Engineer: The target is the S23 ribosomal protein from Hyphomicrobiales, possibly one domain of it: MRDYRDLIVWQEAMDIAEEIYVLTRAFPREELYGITSQMRRCAVSIPANIAEGFGRAQRRTFIQFLRIAQGSLKELETHTMLCIRIGLLSQEQAAKLEPNYTKLGKRLVSFVRSLDQDGARA

The starting binder is a nanobody: QLQLVESGGGLVQAGGSLRLSCTASGSAFSMGWFRQGPGKEREFVASINLLFGDTYYADSVKGRFTISRDNAKNTLYLQMNSLKSEDTAVYYCAAKRDPALIDDFDHWGKGTRVTVSS

Predicted starting complex, target first:
């Protein structure tokens, strides 16, 4: 594999980032430099760190960037939950996001394990 | 979907050599070879990580088999030297497209038969 765009985790992270832009477009204008900016920043960070780690082409470095991507996903989850509590997102909107967060989170964990594991000695 | 097509199998005498090829229709994170001998379960032979270049071999083939790839042709090779009768098997090309699948190859070719006569 010679292209980060072929990684399923990158594709899923891009889909999440796109959905965040769509959803936050409806947020009140006063949030443009508040929660809207925060959510968009962490959402974009996920695929960006996957791509950068891939581009470094070193196992330990790739793991480090994947862990940064995991952290950005957790931050995005937190903002999503806060947006429900303060009325910026509905439970229905959040329920559409949550399965995708969970799916990406599990793939990132498995990816890090795959890179880190001695099981490469098949 | 990723398609894998093996070729290069055949009949060869013990001590001989054979090169298997596997052409892939797209990219993968890892590729490898498995084999299934008569009355046996399918077993790992060799693999290569296409990002890092690491290679792995089953103990039974180390020093005799070499896995390699031609990136321009998107083709995986298995050079099999010093063949033994116990190498007789159907050889399968396999690919791991999703690196999140620990120890699982998720795409498989139809196989190519190698018969080693004594």

How does it sit?

Analyst: Every structure and binding change here is computed rather than measured, reflecting how favorable each variant's predicted interface looks. Numbering is sequential, not by antibody convention.

The binder's Phe29 rests against target Met1, Phe111 and Leu115, and its Pro99 against target Leu7 and Phe111. Binder Leu51 and Phe52 cover the target's stretch from Phe54 to Phe62, while binder Asp54 and Asp98 form salt bridges with target Arg59 and Arg107, respectively.

Engineer: Does changing the binder's phenylalanine 29 to histidine gain or lose affinity?

Analyst: It loses predicted affinity. Phenylalanine lies against target Met1, Phe111 and Leu115, whereas this candidate cannot be placed reliably. A smaller, more polar ring probably suits that greasy patch poorly.

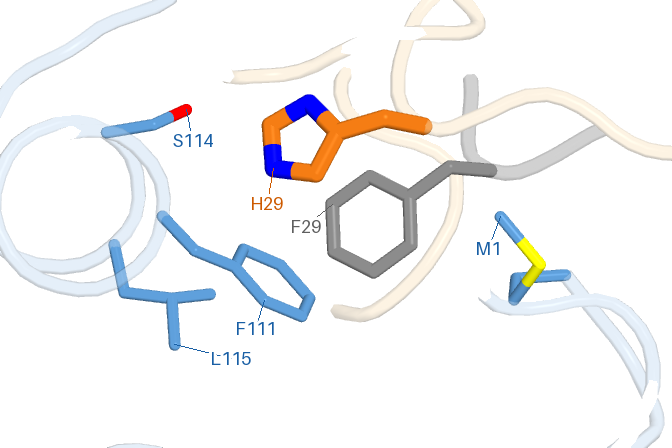
Phenylalanine 29 to histidine, with the old side chain gray, the new one orange and target Met1, Phe111 and Leu115 blue. The close-ups each come from a single predicted structure, whose polar contacts are dashed; only those that persist from model to model count as bonds in the text.

Engineer: Consider phenylalanine 52 to leucine. Does it raise, lower or preserve binding?

Analyst: It roughly preserves predicted binding. Leucine keeps target Ala57, Gln58 and Arg59 but lets go of Leu115, suggesting the ring is dispensable. The parent sequence, our best so far, stays unchanged.

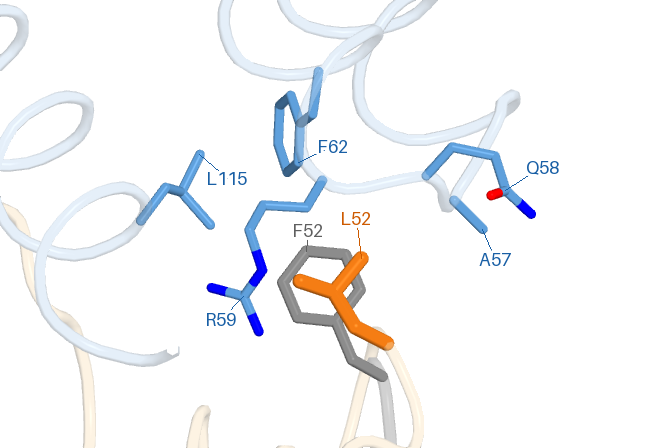
Phenylalanine 52 to leucine, with target Ala57, Gln58, Arg59 and Leu115.

Engineer: Would alanine 100 to serine strengthen the grip?

Analyst: Yes, modelled binding strengthens, and serine joins the parent sequence. It keeps alanine's contact with target Arg107 and adds Phe111. The binder shifts, bringing its Asp98 into a hydrogen bond with the target's Ile8 backbone while losing the Arg107 salt bridge. The benefit may come from this repositioning more than the hydroxyl itself.

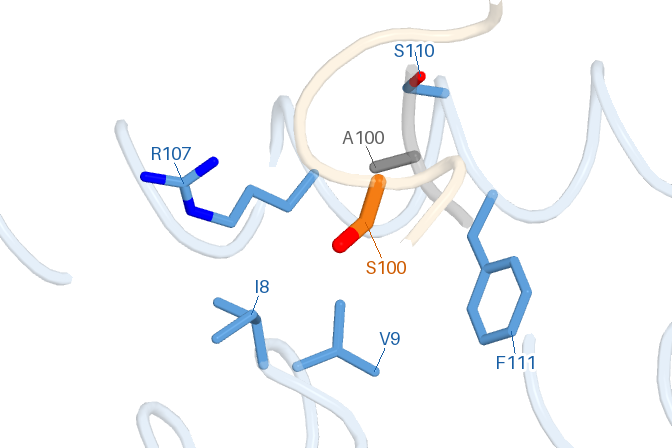
Alanine 100 to serine, with target Ile8, Arg107 and Phe111.

Engineer: Does phenylalanine 29 to methionine, with asparagine 49 to proline, gain or lose affinity?

Analyst: The predicted loss is large. In the parent sequence, Phe29 meets the hydrophobic patch and Asn49 hydrogen-bonds to target Asp118; this candidate has no dependable placement. Losing the ring or constraining the backbone could each be responsible.

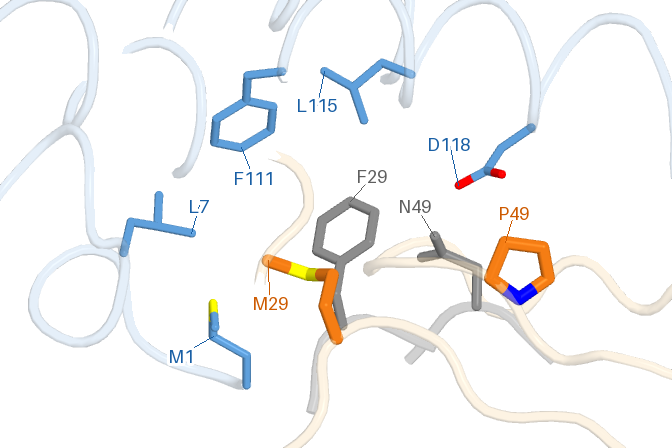
Phenylalanine 29 to methionine and asparagine 49 to proline, with target Met1, Phe111, Leu115 and Asp118.

Engineer: Consider aspartate 103 to threonine. What happens to binding?

Analyst: It is predicted to hold about level. Threonine gives up aspartate's hydrogen bond to target Ser114, but binder Lys96 and the Pro99 backbone bond there instead, perhaps compensating. Aspartate stays.

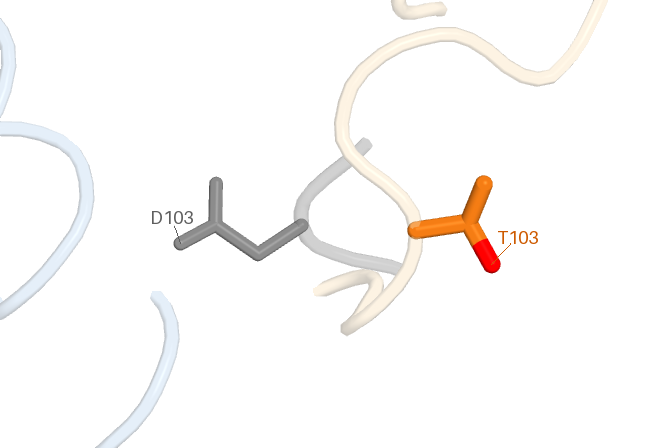
Aspartate 103 to threonine, with the old binder overlaid on the new pose and no target residue near enough to draw.

Engineer: Would leucine 101 to isoleucine tighten the hold?

Analyst: No, expected binding stays roughly where it was. Both isomers offer similar hydrocarbon bulk to target Ile8, and leucine is retained.

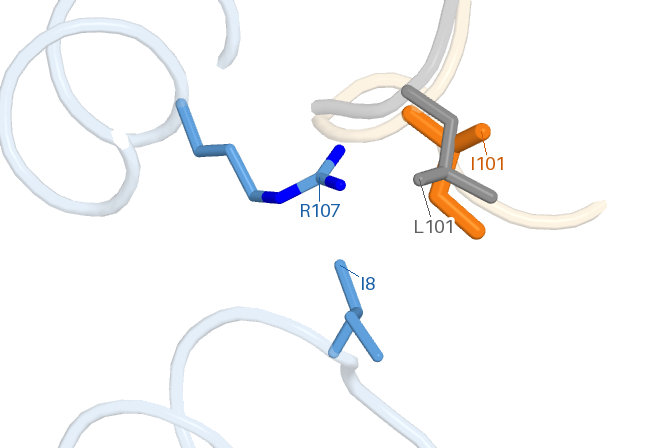
Leucine 101 to isoleucine, with target Ile8 and Arg107.

Engineer: Explain whether phenylalanine 29 to tryptophan, with arginine 97 to tyrosine, gains or loses affinity.

Analyst: It gains predicted affinity, and both substitutions carry forward. Tryptophan meets the same target Met1, Phe111 and Leu115, perhaps covering them more fully with its broader ring. Arginine only grazes target Met1, and tyrosine grazes Met1 and Ile8. Since they change together, neither earns the credit alone.

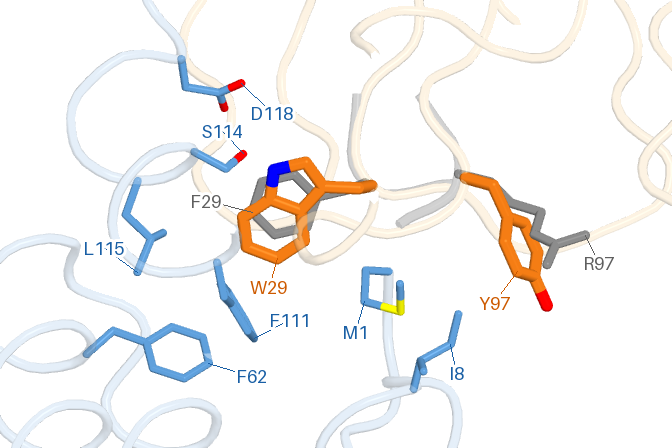
Phenylalanine 29 to tryptophan and arginine 97 to tyrosine, with target Met1, Ile8, Phe111 and Leu115.

Engineer: Does proline 99 to serine raise, lower or preserve binding?

Analyst: It lowers predicted binding sharply. Proline nestles against target Leu7 and Phe111, while the serine candidate finds no convincing fit. Serine probably sacrifices both nonpolar contact and loop rigidity.

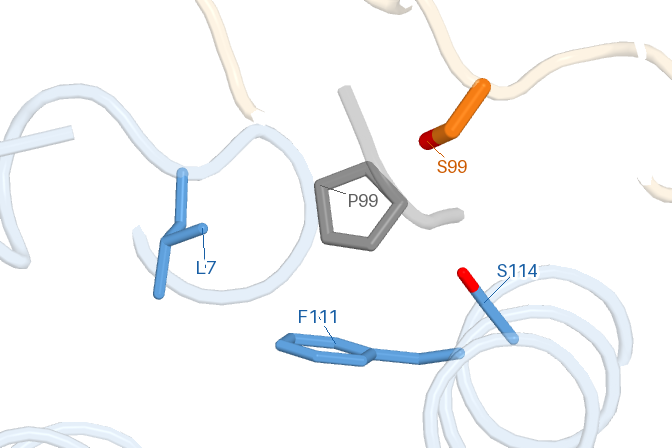
Proline 99 to serine, overlaid on the earlier pose, with target Leu7, Phe111 and Ser114.

Engineer: Would proline 99 to leucine strengthen the grip?

Analyst: No, the modelled grip is far weaker. No reliable arrangement replaces proline's fit against target Leu7 and Phe111, so hydrophobicity alone seems insufficient.

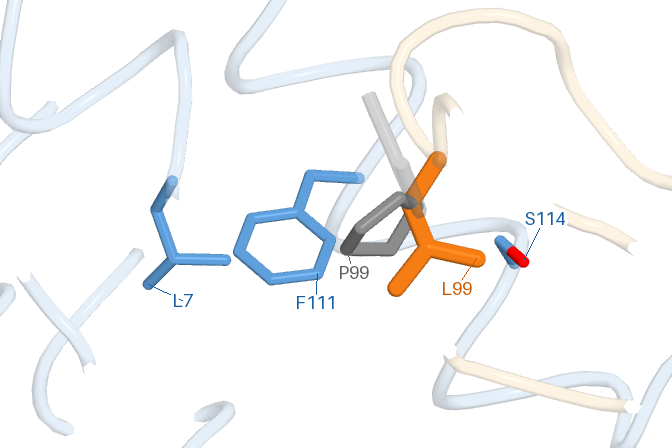
Proline 99 to leucine, with target Leu7, Phe111 and Ser114.

Engineer: Does leucine 51 to arginine gain or lose affinity?

Analyst: It loses computed affinity. Leucine lies against target Phe54 and Phe62. Arginine keeps Phe62 and hydrogen-bonds to the target backbone at Phe54 and Arg56, while binder Phe52 loses target Ala57 and Gln58. The new bonds apparently fail to repay the lost packing.

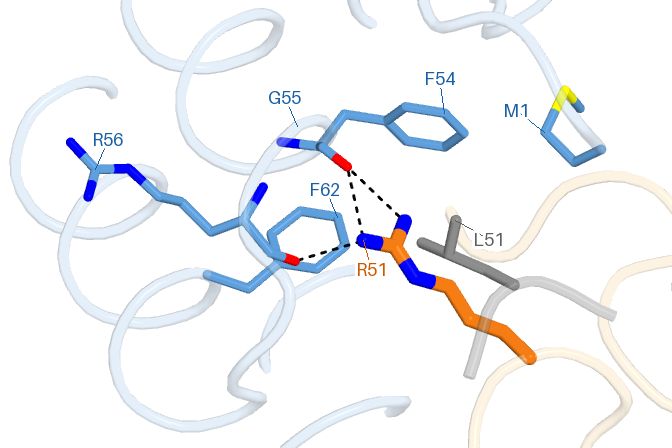
Leucine 51 to arginine, with target Phe54, Arg56 and Phe62.

Engineer: Consider serine 27 to methionine with phenylalanine 52 to leucine. How does binding respond?

Analyst: Predicted binding is about preserved. Methionine settles against target Met1 and Arg2, which serine only brushes, while leucine again gives up target Leu115. Gains and losses may cancel, and neither substitution is kept.

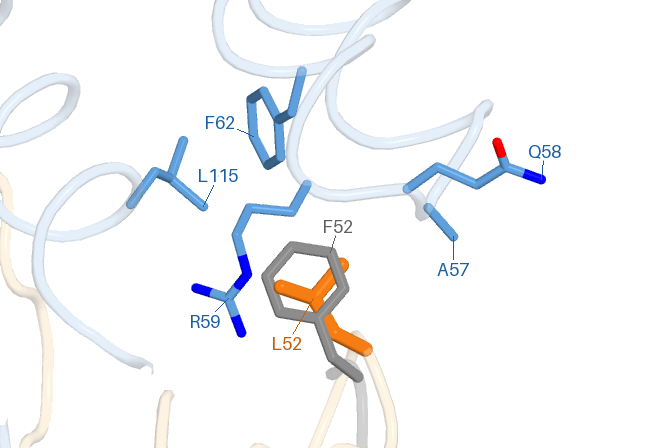
Phenylalanine 52 to leucine, with target Ala57, Gln58, Arg59 and Leu115.

Engineer: Would proline 99 to histidine improve the hold?

Analyst: No, the predicted hold weakens a great deal. Proline's contacts with target Leu7 and Phe111 give way to an uncertain placement, and a bulkier, polar ring probably cannot reproduce its shape or its constraint on the backbone.

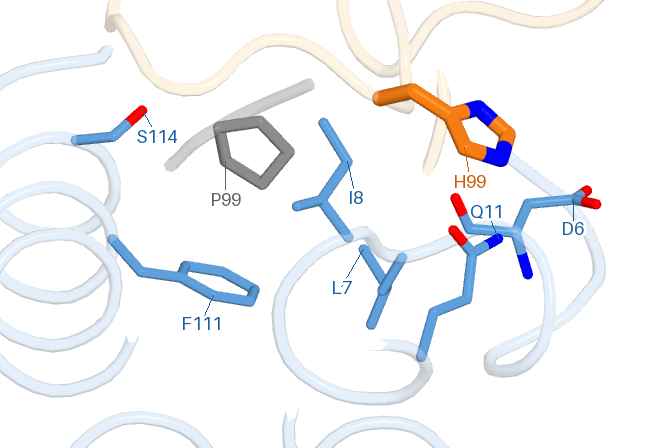
Proline 99 to histidine, overlaid on the earlier pose, with target Leu7, Ile8 and Phe111.

Engineer: Explain whether leucine 101 to phenylalanine gains or loses affinity compared with the parent sequence.

Analyst: Neither; modelled affinity is roughly conserved. The ring meets target Ile8 just as leucine does, so extra bulk seems to add little. Leucine stays.

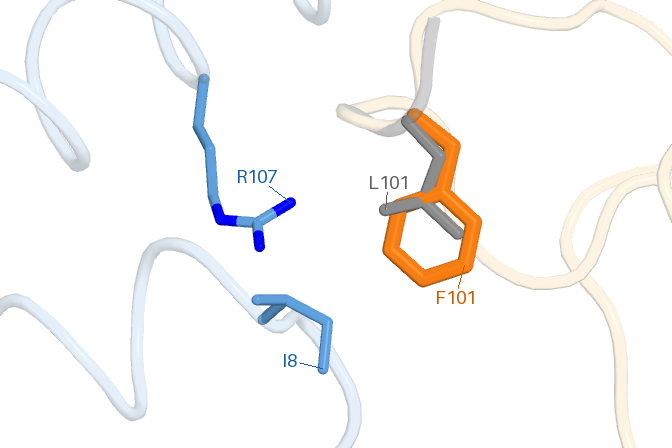
Leucine 101 to phenylalanine, with target Ile8 and Arg107.

Engineer: Consider isoleucine 102 to glycine. Does it raise, lower or preserve binding?

Analyst: It raises predicted binding, and glycine enters the parent sequence. Isoleucine only skims target Ser110 and glycine makes no lasting contact, so the contacts do not explain the gain.

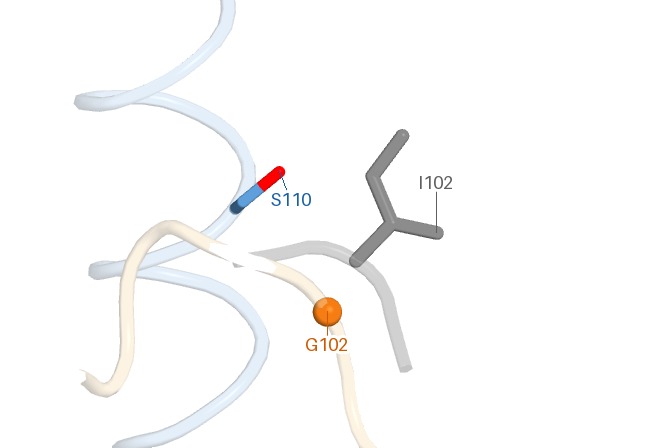
Isoleucine 102 to glycine, with target Ser110.

Engineer: Would asparagine 49 to aspartate strengthen the grip?

Analyst: No, it weakens the predicted grip. Asparagine lightly touches target Arg59. Aspartate forms a salt bridge there but also sits near target Asp118, whose like charge may outweigh the attraction.

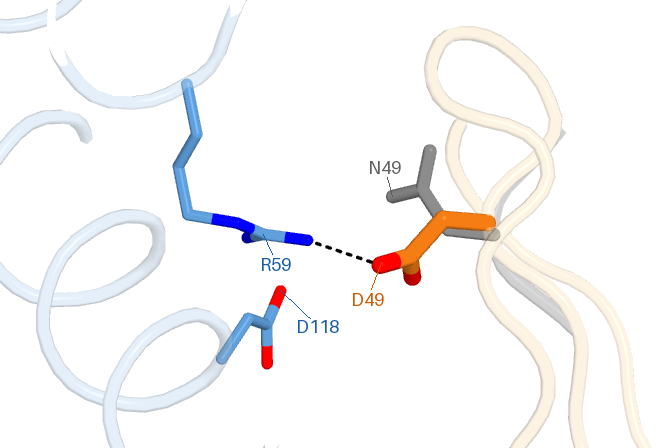
Asparagine 49 to aspartate, with target Arg59 and Asp118.

Engineer: Does proline 99 to valine gain or lose affinity?

Analyst: Computed affinity falls steeply. Valine leaves target Leu7 and Phe111 and scarcely reaches Ile8. The binder shifts, breaking hydrogen bonds from its Ser27 and Ala28 to target Asp6 and Met1. Proline's rigid ring again seems to help seat the binder.

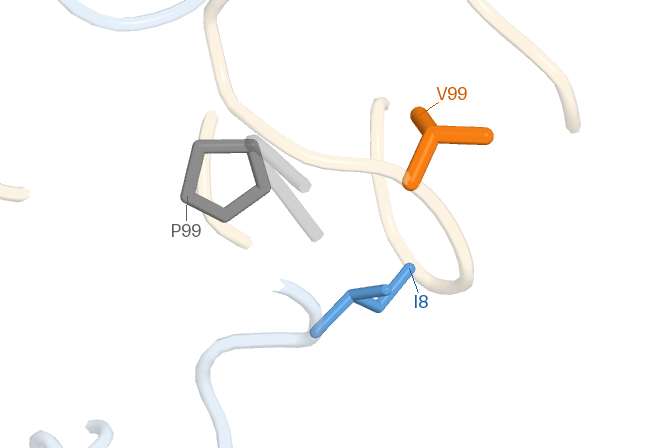
Proline 99 to valine, with the old binder overlaid on the new pose beside target Ile8.

Engineer: Which candidate is best overall?

Analyst: The one carrying Trp29, Tyr97, Ser100 and Gly102. Its predicted binding is far better than the start's, with moderate confidence in the interface: QLQLVESGGGLVQAGGSLRLSCTASGSAWSMGWFRQGPGKEREFVASINLLFGDTYYADSVKGRFTISRDNAKNTLYLQMNSLKSEDTAVYYCAAKYDPSLGDDFDHWGKGTRVTVSS

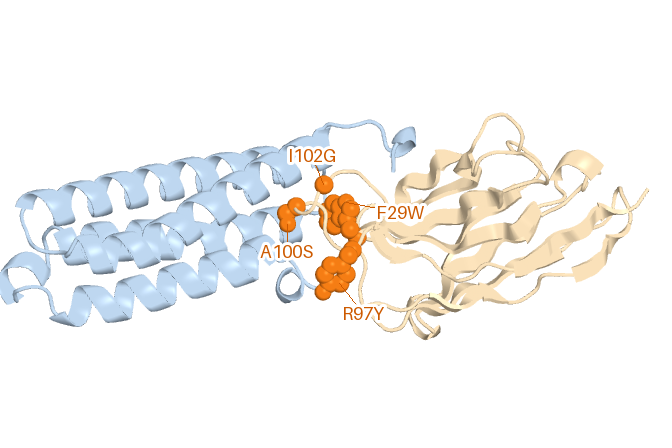
The final complex, with the target pale blue, the binder pale orange and side chains differing from the start as orange spheres.

Engineer: What does this target want from a binder?

Analyst: The predictions favor covering the hydrophobic patch around target Phe111 with proline at binder position 99 and a large aromatic at 29, though tryptophan's effect cannot be separated from that of binder Tyr97. On the binder, they also favor leucine at 51, serine at 100 and glycine at 102, while 52 and 101 accept alternative hydrophobic side chains. Polar contacts surround this core, including salt bridges from binder Asp54 and Asp103 to target Arg59 and Arg121. The predictions argue against replacing Pro99, and against giving the binder histidine at 29, arginine at 51 or a negative charge at 49.